Biochemist: The target is an SCP2 domain-containing protein from an unclassified Hyphomicrobium: MIGLFERLPALVEANADLVKRGRFLSTDFALVVGATPLLVRVEAGRVTSVARGPFLLRPWTFSITAAPETWLKLLKPVPDPGTHDLMALSKVGLARIEGNLQPFMANLQVIKDIVTAPRALM

The starting nanobody, numbered sequentially, is: QVQLVESGGGLVQPGGSLRLSCAASGFTFSINTMSWVRQAPGEGFEWVSSINDGGRVNDGDSAKGRFTTSRDDAKNTLYLQMSNLQPEDTGVYYCATSERLSPGNHRLSWGQGTQVTVSS

This is the structural model for those sequences.
Amino acid sequence: MIGLFERLPALVEANADLVKRGRFLSTDFALVVGATPLLVRVEAGRVTSVARGPFLLRPWTFSITAAPETWLKLLKPVPDPGTHDLMALSKVGLARIEGNLQPFMANLQVIKDIVTAPRALM
Amino acid sequence: QVQLVESGGGLVQPGGSLRLSCAASGFTFSINTMSWVRQAPGEGFEWVSSINDGGRVNDGDSAKGRFTTSRDDAKNTLYLQMSNLQPEDTGVYYCATSERLSPGNHRLSWGQGTQVTVSS
């Protein structure tokens, strides 16, 4: 699971359409897998790094937290209805979205496509 | 507990209008940014609009020119006035809030949604 997210820089870079659609997004956010935070840095639609925690000062703008098994359901190549989207997971309490939420809300589809890019390796 | 209850959805013909409401309780409505988000059948969620505590509205591409977002802090109610509705506007419309938990920390909370169907 964590290893899949660590490949985000290459996976997103290989998707030129996604980089173009996200070109006005620059943010850092945490993907929290159970208790392990992964700091994802995005610059102009490109994922420039993924760093594995722990982190002393929470160096991210917002976080998305879910159990490892929830992340596995989201990343299935053909995910089931109800676990196919971050917002669906948030609605039922399987994912928690916290922090400064403006960049998340304004970029829902780009952030979803970044987070689900590892489906290509499944 | 945060409670958001949407209403006002229904079936309308193309070109029609609907006014959606979201009754809010369990948090301080007047200090939180409120949002409308929609989901078409089988698709992802799309941000429609947000309105901050000062009444400033930010619209997503789907809302520009057709939808008006407003709030009534005295009634703890968020509104979406939709006009010139088209079949692609069909979906479930959700009220959402960035609930302030502590300084600098907000949590996304959701209503149950109201169905809007645009069909001849």

Structural biologist: All structures and binding effects here are computed, not measured.

Biochemist: What does S35R+R107Y do to the nanobody?

Structural biologist: S35 in CDR1 grazes target M105. R107 in CDR3 forms a salt bridge with target E98, near the like-charged R96. The variant is predicted to bind far more weakly, with no reliable pose. Charge beside methionine or the lost bridge could be responsible.

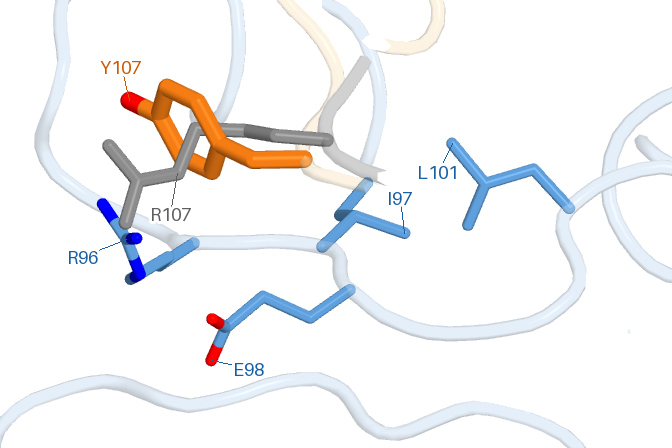
R107Y near target R96, E98 and L101, with the old side chain gray, the new orange and target residues blue. Dashes in these pictures mark polar contacts in a single prediction; the text follows the consensus of the predictions, so the two can differ.

Biochemist: And L101G+G104R, in CDR3?

Structural biologist: The binder's L101 and G104 only brush target E98 and G99, respectively. Predicted binding is much weaker, and the placement uncertain. Such faint contacts don't explain that, though moving a glycine may reshape the loop.

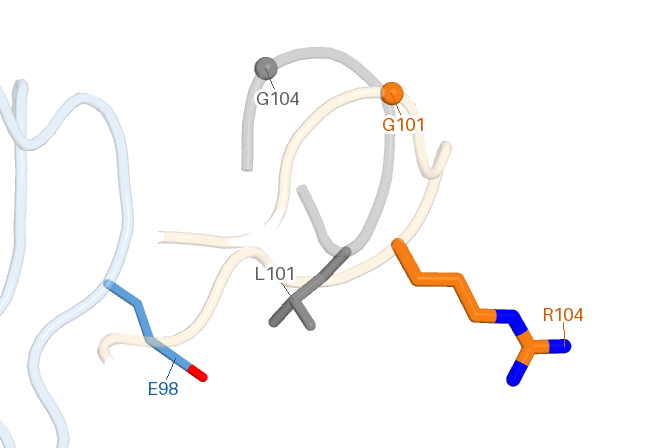
L101G+G104R overlaid on the earlier pose, near target E98.

Biochemist: What about H106Y+R107H?

Structural biologist: H106 in CDR3 lies against target L101 and hydrogen-bonds to G99, backbone to backbone, while R107 pairs with E98. The pair is predicted to bind more weakly. Y106 keeps the bond but leaves target L101, and H107 touches E98 without a salt bridge. Those losses may outweigh a new backbone hydrogen bond from binder F45 to target K112.

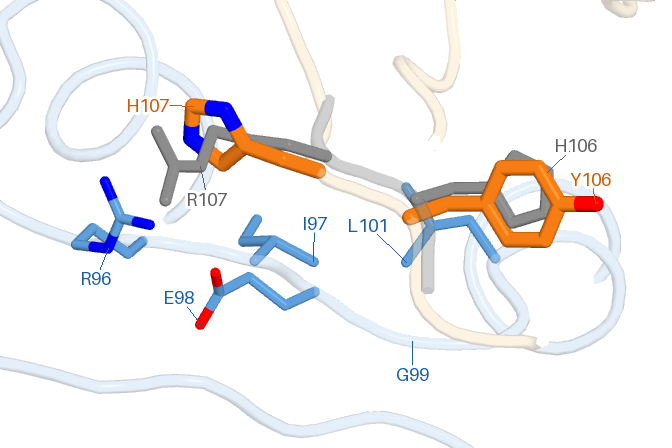
H106Y+R107H beside target E98, G99 and L101.

Biochemist: How does R107K+L108K fare?

Structural biologist: Next to the bridging R107, CDR3's L108 nestles among target M87, I97, L101 and M105, its backbone bonded to I97. Binding is expected to be far weaker, and no convincing pose emerges. Lysine preserves the charge at 107, so I suspect the cost of burying one at 108.

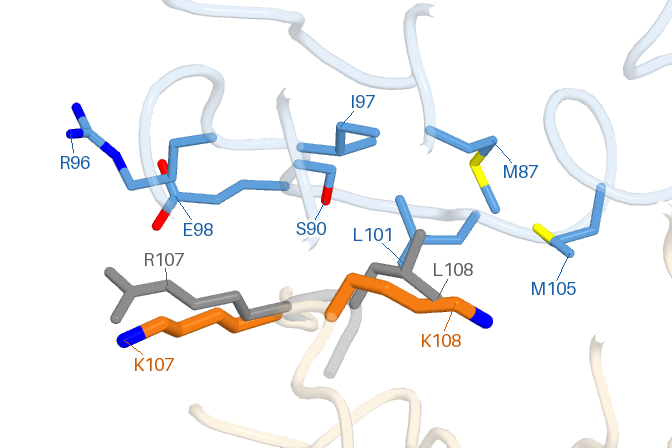
R107K+L108K with target M87, I97, E98, L101 and M105.

Biochemist: What if CDR3 takes L101F+G104Y?

Structural biologist: The old residues skim target E98 and G99. This version is predicted to bind more weakly. F101 rests on E98, but Y104 finds no lasting partner and binder H106 loses target L101, perhaps because the bulk shifts the loop.

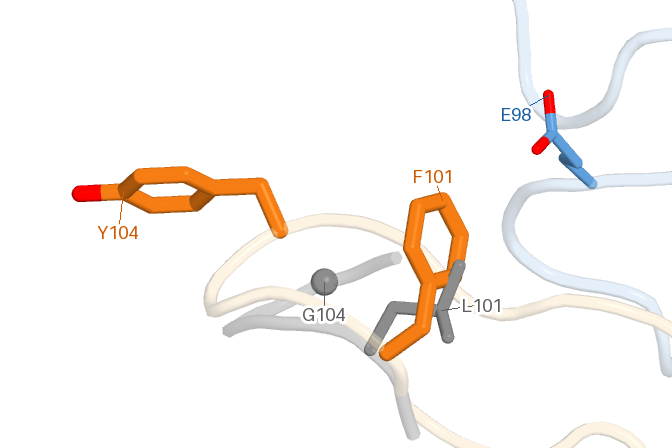
L101F+G104Y near target E98.

Biochemist: And S98Q+H106Q?

Structural biologist: CDR3's S98 just reaches target L101, which H106 contacts while bonding to G99. Predicted binding is about unchanged, so the starting design remains the template. Both glutamines lean on target L101 and the backbone bond survives, suggesting histidine isn't essential.

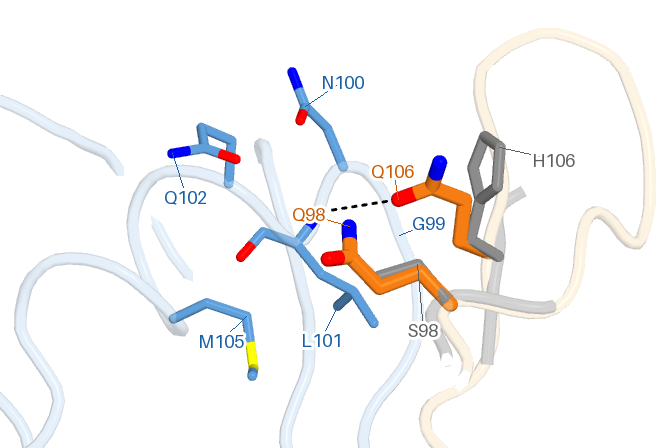
S98Q+H106Q near target G99 and L101.

Biochemist: What about S98V+H106P at the same positions?

Structural biologist: Again, the originals meet target L101 and G99. Here the model predicts much weaker binding and no trustworthy pose. Proline lacks an amide hydrogen and restricts the backbone, which might disturb the pairing with G99, but valine could contribute too.

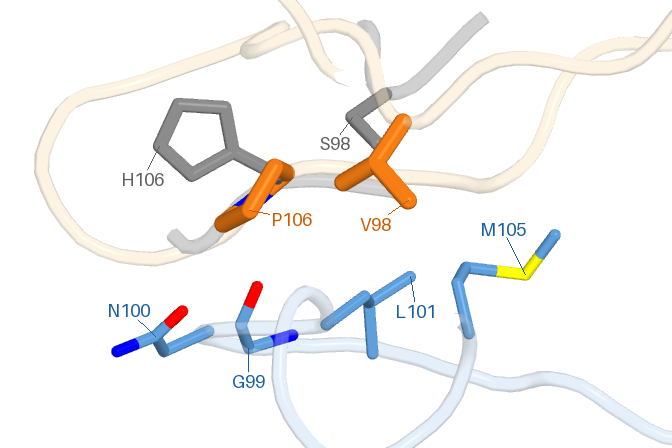
S98V+H106P near target G99 and L101.

Biochemist: Does S98G+R107G change anything?

Structural biologist: It removes a light touch on target L101 and the bridge to E98, and is predicted to bind more weakly. Both glycines make only glancing contact, and binder H106 loses target G99 and L101. The loop may be too flexible.

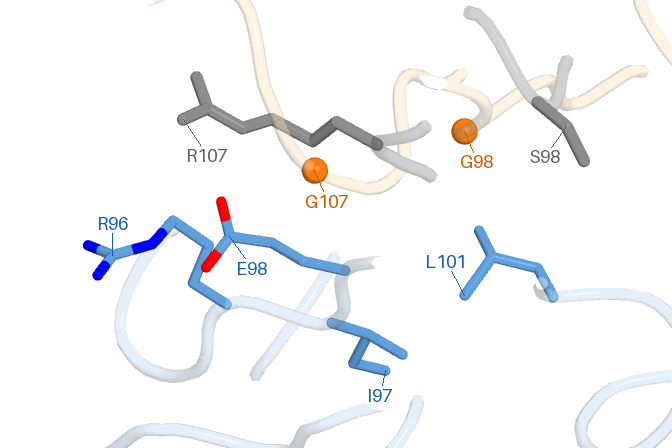
S98G+R107G near target R96, E98 and L101.

Biochemist: And R107P alone?

Structural biologist: It replaces the arginine lying between its partner, target E98, and the repelling R96. Expected binding is far weaker, without a dependable pose. This template may need the bridge, or may not accommodate a stiffer loop.

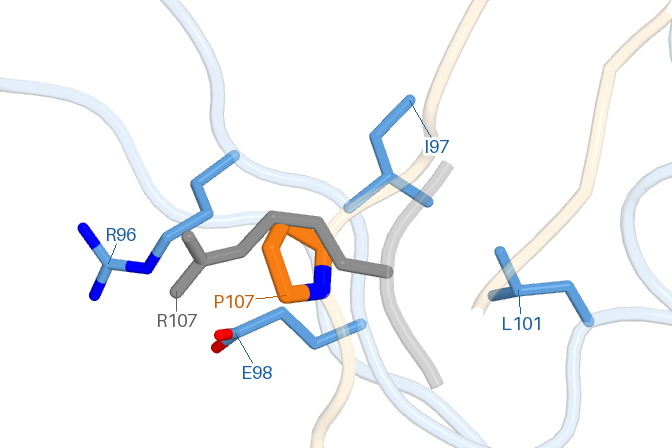
R107P beside target R96, I97 and E98.

Biochemist: What does S35F do?

Structural biologist: The serine hardly reaches target M105. With phenylalanine, predicted binding stays about level, and the template stands. F35 covers target L101 and M105, and binder S50 hydrogen-bonds to Q102. However, binder H106 loses target L101, possibly cancelling the gains.

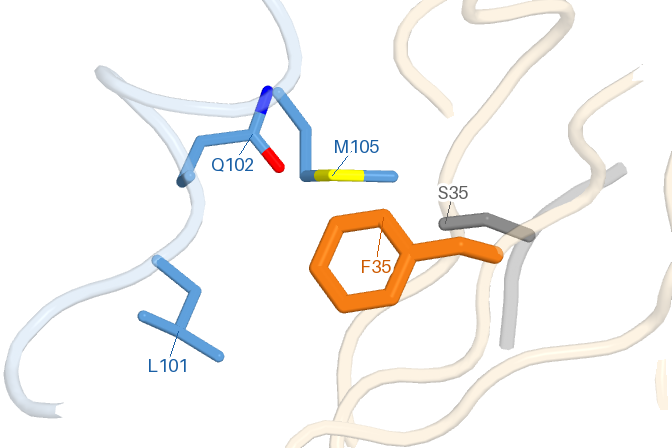
S35F with target L101, Q102 and M105.

Biochemist: How about S98M+N105L, in CDR3?

Structural biologist: S98 brushes target L101, and N105 skims E98 and G99. The variant is predicted to bind more weakly. Yet M98 packs against target L101, L105 against E98, and binder F45 gains a backbone bond to target K112. The contacts don't account for the decline.

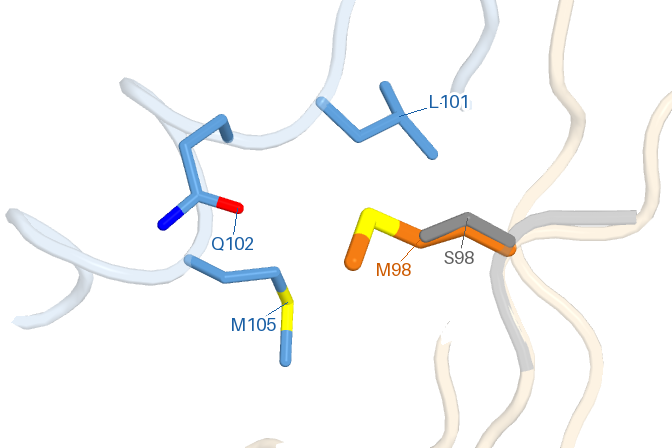
S98M near target L101, Q102 and M105.

Biochemist: And S35F+N58R?

Structural biologist: S35 grazes target M105, while N58 in CDR2 has no stable contact. Together the swaps are predicted to bind more tightly, and this becomes the template. F35 and S50 behave as with S35F alone, and H106 again loses target L101. Now R58 also lies against target Q102, and framework V37 against M105. Since S35F alone was neutral, the gain probably needs R58, perhaps working with F35.

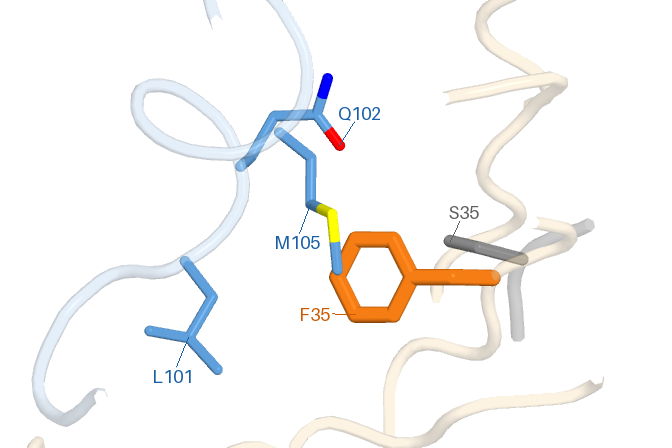
S35F beside target L101, Q102 and M105.

Biochemist: What happens with S50G+L108F?

Structural biologist: S50 in CDR2 hydrogen-bonds to target Q102, and L108 fills the hydrophobic patch. Predicted binding becomes much weaker. G50 loses the bond. F108 keeps its backbone bond to target I97 but no longer packs there, and binder F35, V37 and R58 each lose a contact. The ring may be too bulky, though the missing hydroxyl could matter as much.

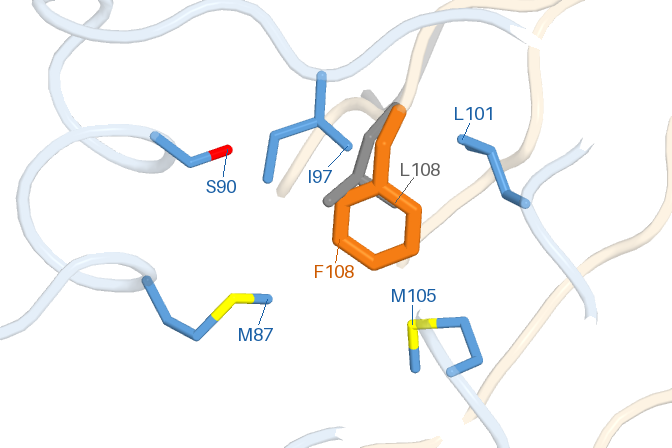
L108F among target M87, I97, L101 and M105.

Biochemist: And R107P on this template?

Structural biologist: R107 still bridges to target E98 near R96. This time the swap is predicted to bind more tightly, and it is carried forward. P107 rests on both residues, although binder H106 loses its bond to target G99. Perhaps the contacts around F35 and R58 make the bridge dispensable, letting proline stiffen the loop and remove the repulsion. A swap's effect can depend on its background.

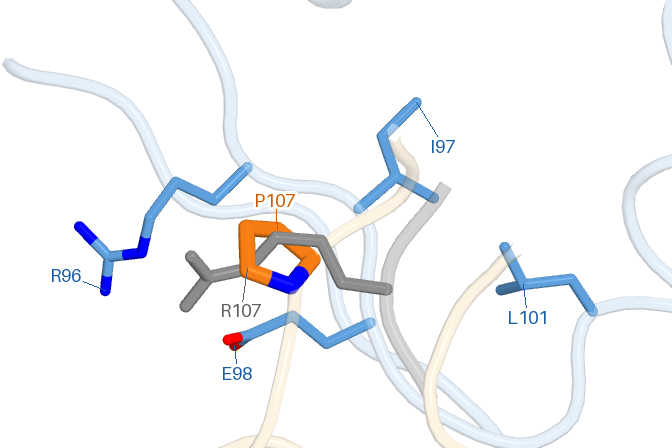
R107P beside target R96, I97 and E98.

Biochemist: What about R58Y+P103Y?

Structural biologist: R58 lies on target Q102, and CDR3's P103 has no consistent contact. Tighter binding is predicted, making this the template. Y58 still packs on Q102, Y103 finds no steady partner, and binder N105 settles against target G99. The ring may suit Q102, or losing proline may relax CDR3; this round can't separate the two.

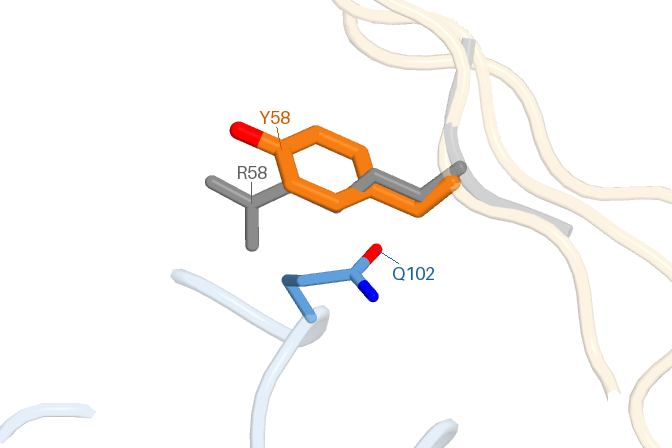
R58Y beside target Q102.

Biochemist: And F35K+P107Y?

Structural biologist: F35 covers target L101 and M105, and P107 touches R96. The result is predicted to bind far more weakly, with no credible pose. As in the first round, a positive charge at 35 accompanies tyrosine at 107, so either could be responsible.

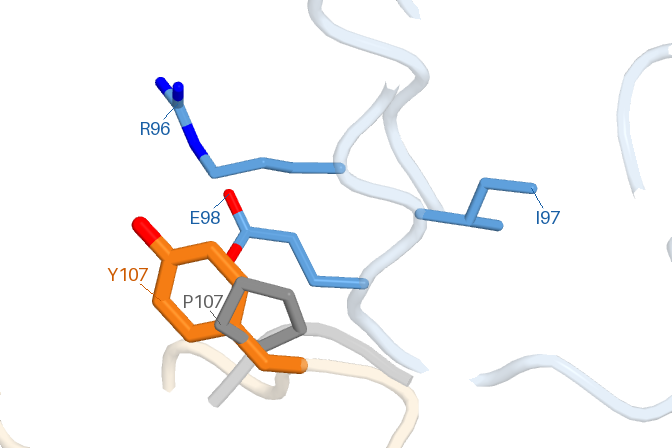
P107Y overlaid on the earlier pose, near target R96, I97 and E98.

Biochemist: Which design is best overall?

Structural biologist: The one carrying S35F+N58Y+P103Y+R107P, with a confidently modelled interface and far tighter predicted binding than the start: QVQLVESGGGLVQPGGSLRLSCAASGFTFSINTMFWVRQAPGEGFEWVSSINDGGRVYDGDSAKGRFTTSRDDAKNTLYLQMSNLQPEDTGVYYCATSERLSYGNHPLSWGQGTQVTVSS

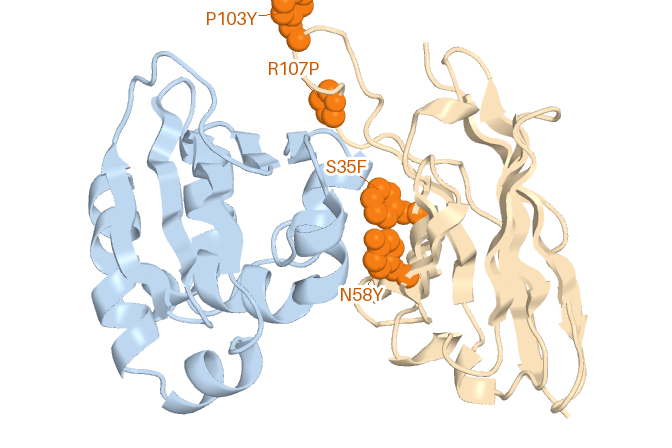
The final complex, with the target pale blue, the binder pale orange and changed side chains as orange spheres.

Biochemist: So what does this target want?

Structural biologist: The predictions favor hydrophobic cover for its helical M87, L101 and M105, supplied by binder F35, V37, F45, W47, L108 and W110. Binder L108 also pairs its backbone with target I97, and the framework aromatics F45, Y94 and W110 lie against target K91.

Around that core, they favor small polar groups that hydrogen-bond, binder S50 to target Q102 and S98 to the G99 backbone, plus a long or aromatic side chain at 58 against Q102. At binder 107, arginine suits the starting design, while proline is preferred once F35 and R58 are present.

They disfavor positive charge at 35 or 108, phenylalanine at 108, glycine at 50, proline at 106, tyrosine at 107 and bulk at 104, though each was seen only alongside another swap.